The starting design was a 124-residue nanobody directed against a RidA family protein from Bacteroidota, and it sat on the target mainly through CDR3. All structures and effects on binding described here were computed, not measured.

Target sequence: MDANGQPSSADMRTQLLLTINNLEELIKSAGYDCKGIVRLNVYTTSVQDFFSTCMEVYQDFLHKHGIKQATPLLEVKGLFATLTVELEATVVR

Starting nanobody: QVQLQESGGGLVQTGGSLRLSCKASGRTFGIFAMAWSRQAPGKQREFVASIIRANGKTYYSGSVKGRFTVSRDNAKETVYLQMNDLKPEDSAVYYCAASEKIRTNFYEDHFDYWGRGTQVTVSS

Folding the sequences together gives this model.
Amino acid sequence: MDANGQPSSADMRTQLLLTINNLEELIKSAGYDCKGIVRLNVYTTSVQDFFSTCMEVYQDFLHKHGIKQATPLLEVKGLFATLTVELEATVVR
Amino acid sequence: QVQLQESGGGLVQTGGSLRLSCKASGRTFGIFAMAWSRQAPGKQREFVASIIRANGKTYYSGSVKGRFTVSRDNAKETVYLQMNDLKPEDSAVYYCAASEKIRTNFYEDHFDYWGRGTQVTVSS
């Protein structure tokens, strides 16, 4: 999702950066901290594209918040509109 | 352990209005978002509208945007769906839903808890 909450048509790496920023903002606005992430699922339209273009960005995000839990990477046929990646977090205090 | 109870459904004429309510009870402190979905006979359940607990931001399907308004009273743990300019194609069972997971897509119908639904029938 872009800054206006609309689907982004950018490449997967750029979409992941936007999605990470959105997730961080949502967690903070809900009164949590990203260090409290206990489960993080990644949905992508291409696991190969994710490994090829997104791993550094994703690993930096995990390191930034000390996320050490397993983070499943799930390939799906499609996501909403032009999205190629989506994050889903379970957070505790 | 969140329970959702819808109310406010009924029979209304084309062009009319109806307001649905959904009260959440149980362990509601962890709810991130609440939503409305609907299912007409013989059709798949479809997303209608959602609202994020923390910032109140709302999202609507294209078929209802401009006619429906979702809102929330956090003190009452209740969300509302104001439905205006109703059409026969809006006839469905309307379900309230809630999620504790924080998701970056607000238009999809993937929620952790579901109510029993309330029937809305729009006559021509």

Numbering runs sequentially along each chain, not by an antibody scheme. In CDR3, Ile102 and Thr104 formed backbone hydrogen bonds with Ala89 and Leu87 of a target strand, while their side chains lay against a helix. Arg103 made a salt bridge with target Glu88, and Tyr107 reached target Met1 and Phe80. Phe32 in CDR1 and Ala54 in CDR2 touched the helix at Leu26 and Ala30, respectively.

Round 1 introduced I102L+Y107N, and the predicted effect on binding was negative. Ile102 had rested against target Leu23, Leu26 and Ile27, and Tyr107 against target Met1 and Phe80. The variant could not be placed reliably, so neither mutation could be blamed individually.

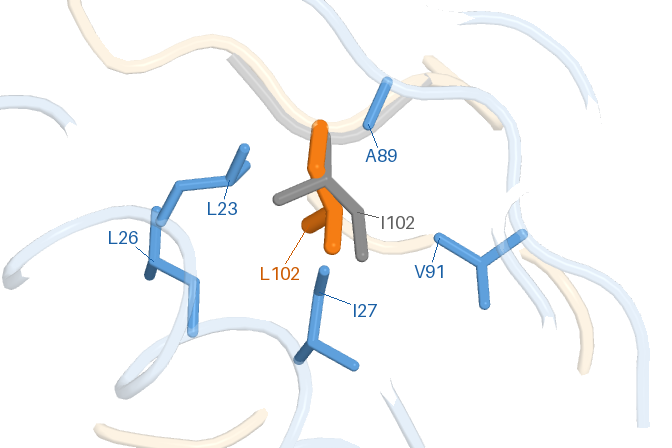
I102L near target Leu23, Leu26, Ile27 and Ala89, with the old side chain gray, the new one orange and target residues blue. Only one of the repeated predictions is pictured each time, with dashes for its possible hydrogen bonds; only those that persist from model to model count as bonds in the text.

In round 2, F32A+I102L gave a predicted loss in affinity, again without a dependable pose. The pair altered two side chains that shared target Leu26, removing a ring from one and shifting the branch point of the other, which may have loosened this hydrophobic cluster.

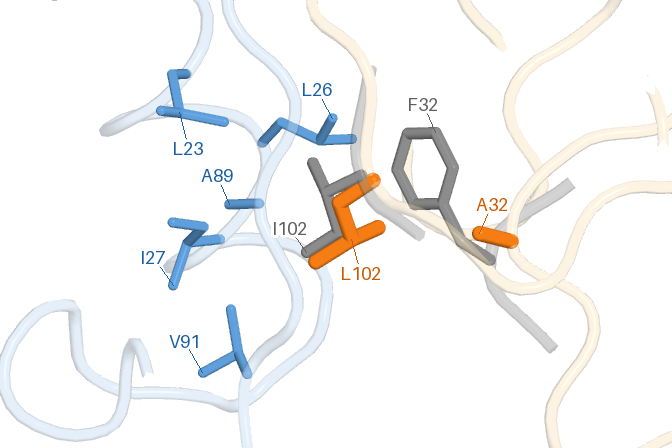
F32A+I102L with target Leu23, Leu26 and Ile27.

Round 3 tested I102W alone, which was computed to be unfavorable for binding. No clear docking position emerged. Because the indole is also hydrophobic, the site between the target's helix and strand probably depended on the size and shape of isoleucine as well.

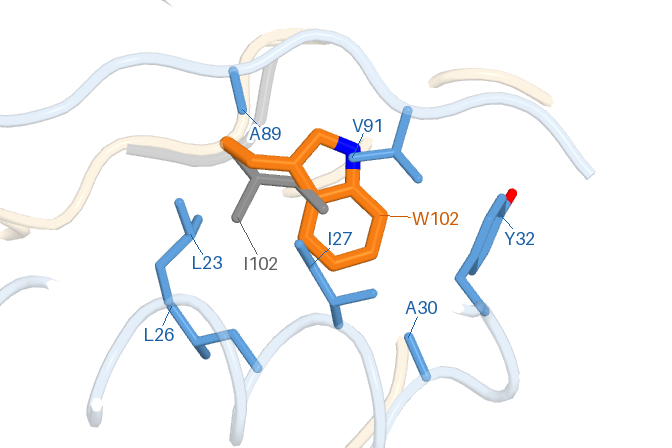
I102W with target Leu23, Ile27, Tyr32 and Val91.

In round 4, modelling indicated that N105S left the interface about as strong as before. Serine, also small and polar, lay against target Glu86 as asparagine had. Contacts from Phe106 to target Leu26 and from Tyr107 to target Met1 lapsed at no evident cost. The starting design remained the current lead.

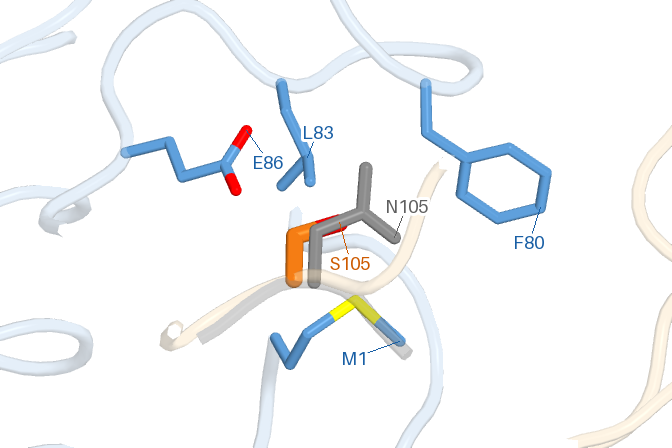
N105S with target Leu83 and Glu86.

The predicted effect of Y107A in round 5 was negative. Alanine removed the ring that had met target Met1 and Phe80, but with no trustworthy pose the cause could not be traced.

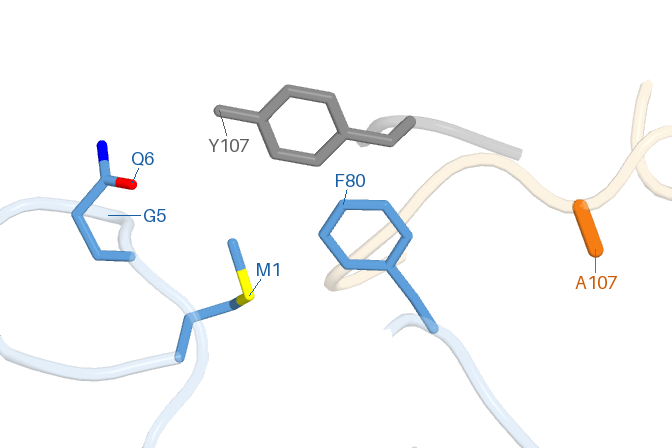
Y107A overlaid on the lead's pose, with target Met1 and Phe80.

In round 6, Y107F produced essentially no change in predicted affinity and was not retained. Phenylalanine stayed on target Phe80 and lost target Met1, suggesting that neither the Met1 contact nor the tyrosine hydroxyl contributed much.

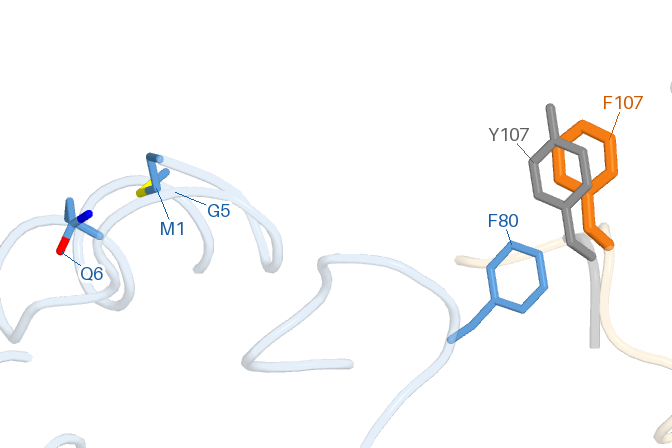
Y107F with target Met1, Gln6 and Phe80.

Round 7 combined F29Y+I102T+E108Y, which was predicted to be unfavorable. Binder Phe29 had made no persistent contact, while Glu108 had hydrogen-bonded to the backbone of target Phe80. Threonine kept the β-branch of Ile102 but brought a hydroxyl to a nonpolar site. That was a plausible liability, although the complex was too uncertain to separate the three mutations.

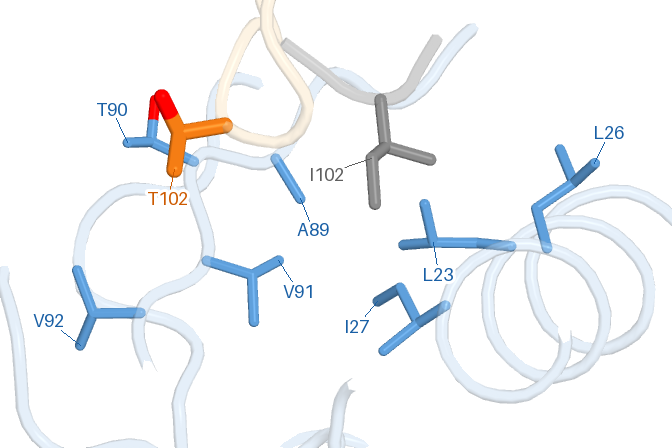
I102T overlaid on the lead's pose, with target Leu23, Leu26 and Ile27.

In round 8, A54H+H110R strengthened the modelled interface. Ala54 had touched only target Ala30, whereas His54 lay against both Ser29 and Ala30 and hydrogen-bonded to Ser29. In CDR3, His110 had lacked a stable partner, and Arg110 formed a salt bridge with target Glu86, possibly offsetting the nearby negative charge of binder Glu108. Either mutation could have driven the gain, and both were carried into the current lead.

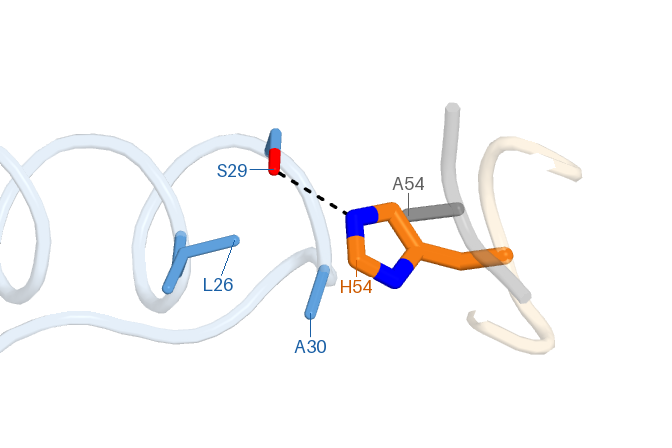
A54H with target Leu26, Ser29 and Ala30.

The computed effect of Y107S in round 9 was neutral, and the lead was unchanged. Serine still touched target Phe80, though not Met1. Elsewhere, Thr104 gained target Asn22 and Phe106 left target Leu26. A ring at 107 was thus dispensable in this background, and the contacts did not explain why alanine had fared worse earlier.

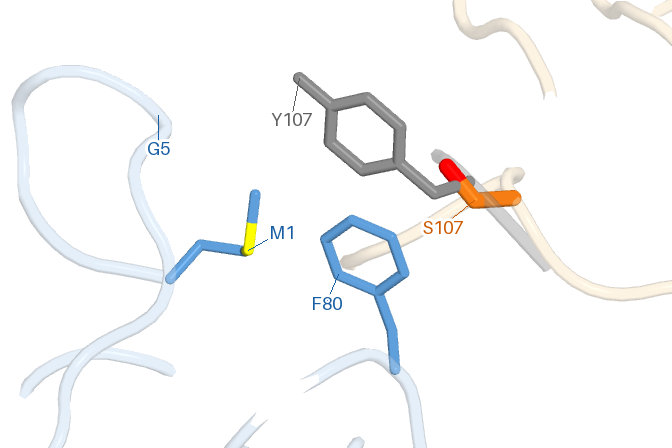
Y107S with target Met1, Gly5 and Phe80.

In round 10, K101L+I102W+N105L caused a large loss in predicted affinity, and no credible pose was found. Lys101 had lain against target Glu88, and Asn105 against target Leu83 and Glu86. Leucines offered those carboxylates no polar partner, which may have compounded the penalty already seen for tryptophan at 102.

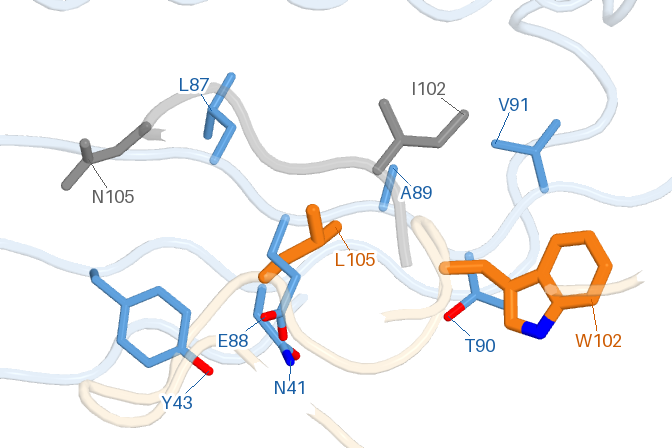
I102W+N105L overlaid on the lead's pose, with target Leu87, Glu88 and Ala89.

Round 11 tested H54Y+E108Y+R110P, computed as unfavorable for binding. Tyr54 kept the packing on target Ser29 and Ala30 but lost the hydrogen bond, and Pro110 gave up the salt bridge to target Glu86. Tyr108 removed a like-charge pairing with that glutamate and both packed against and hydrogen-bonded to target Leu79 and Phe80. Phe32 also reached target Ala30, and Arg103 bridged to target Glu86. These gains apparently did not cover the losses.

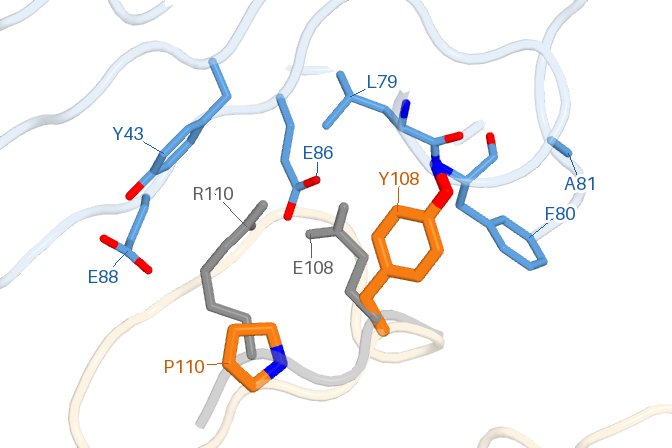
E108Y+R110P with target Tyr43, Leu79, Phe80 and Glu86.

In round 12, I102R+F106D was predicted to weaken the interface severely. Both original residues had contacted target Leu26, and Ile102 also target Ile27. The variant had no well-defined pose, consistent with the cost of bringing charges onto a hydrophobic surface.

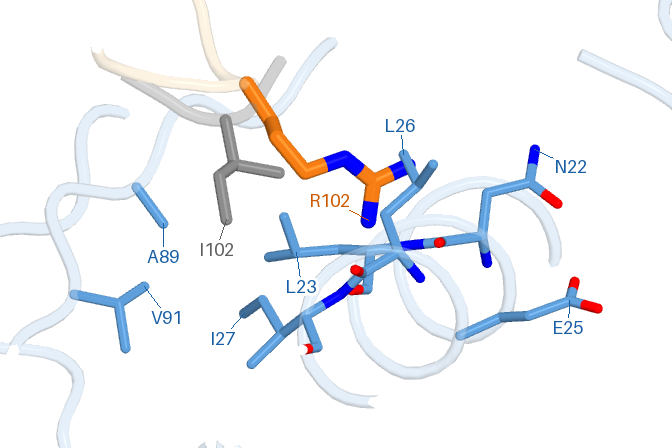
I102R overlaid on the lead's pose, with target Leu23, Leu26 and Ile27.

The predicted effect of H54F+Y107M in round 13 was negative. Phe54 covered target Ser29 and Ala30 without the hydrogen bond, and Met107 kept target Phe80 but not Met1. Glu108 regained its bond to the target Phe80 backbone, while Phe106 left target Leu26. Similar contact losses around 107 had been tolerated before, which pointed to position 54 without isolating it.

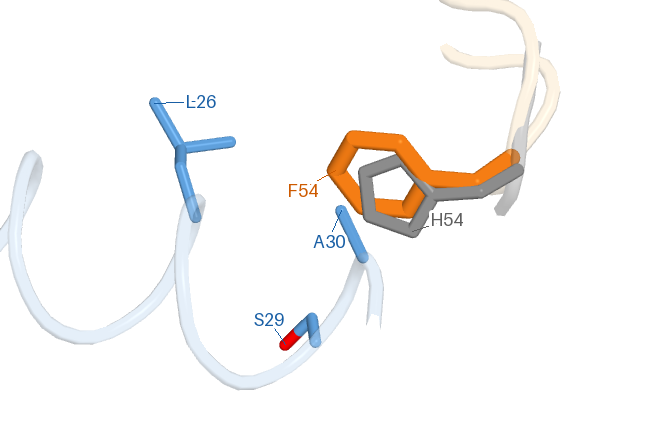
H54F with target Leu26, Ser29 and Ala30.

In round 14, F106L gave a gain in predicted affinity and entered the current lead. Phenylalanine had rested on target Leu26, whereas leucine made no lasting contact. However, Ile102 gained target Tyr32, Thr104 gained target Asn22, and Arg103 added a salt bridge to target Glu86. The smaller side chain may have let the rest of CDR3 settle more closely.

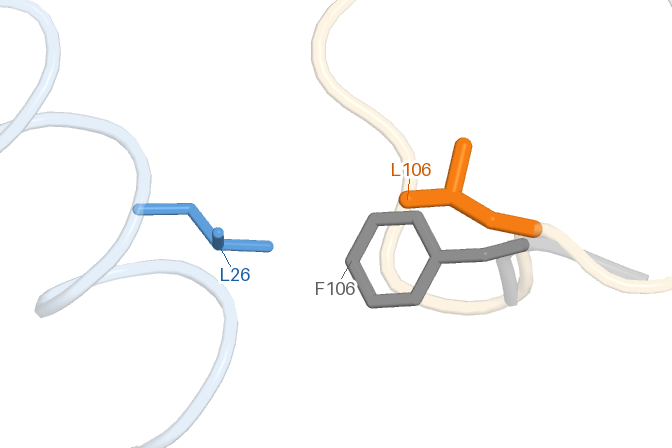
F106L with target Leu26.

Round 15 combined R103N+T104S+E108S, which was computed to be favorable. Asn103 traded salt bridges with target Glu86 and Glu88 for a hydrogen bond to Glu86. Ser104 lost threonine's contacts with target Thr19, Asn22 and Leu23, but kept its hydrogen bonds to Leu87 and packed against it. Ser108 gave up the bond to the target Phe80 backbone and hydrogen-bonded to Glu86 instead of repelling it. Phe32 also gained target Ala30, and Leu106 reached target Leu26. Relief of the repulsion was a plausible contributor, though untested alone, and all three mutations were kept.

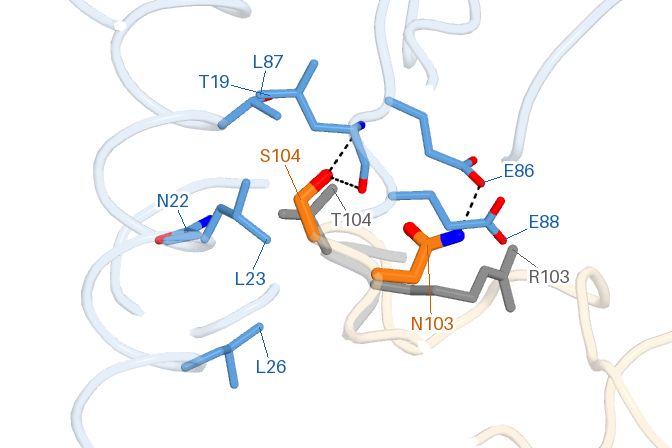
R103N+T104S with target Leu23, Glu86, Leu87 and Glu88.

In round 16, H54S weakened the modelled interface and was not adopted. Serine preserved the hydrogen bonds to target Ser29 but lost the ring's packing on Ser29 and Ala30. Phe32 also lost target Ala30, while Asn103 gained a bond to target Glu88. Hydrogen bonding without bulk therefore appeared insufficient at 54.

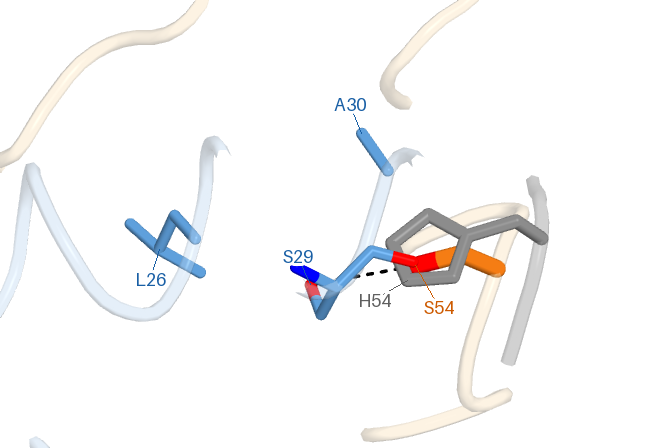
H54S with target Leu26, Ser29 and Ala30.

The best design was the lead from round 15, carrying A54H+R103N+T104S+F106L+E108S+H110R. It was predicted to bind far better than the start, with moderate confidence in the modelled interface.

Final nanobody: QVQLQESGGGLVQTGGSLRLSCKASGRTFGIFAMAWSRQAPGKQREFVASIIRHNGKTYYSGSVKGRFTVSRDNAKETVYLQMNDLKPEDSAVYYCAASEKINSNLYSDRFDYWGRGTQVTVSS

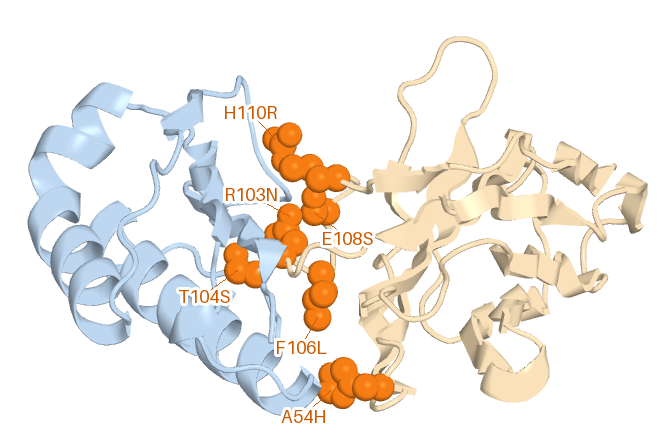
The final complex, with the target pale blue, the binder pale orange and the mutated side chains as orange spheres.

Overall, the predictions favored a CDR3 whose positions 102 and 104 paired with the target strand at Ala89 and Leu87, with isoleucine at 102 against target Leu26, Ile27 and Tyr32. Every variant replacing that isoleucine fared worse, although only tryptophan was tested alone. Next to it, the best design covered target Leu26 with Phe32 and with leucine, preferred to phenylalanine, at 106. At target Ser29 and Ala30, histidine at 54 supplied both packing and hydrogen bonding, and variants offering only one fell behind. Target Glu86 was best met by neutral hydrogen-bond donors at 103, 105 and 108, together with arginine at 110. Position 107, on target Phe80, tolerated tyrosine, phenylalanine or serine, but not alanine. The predictions argued against extra bulk at 102, charges on the hydrophobic helix face and, more tentatively, acidic or purely nonpolar side chains beside the target's glutamates.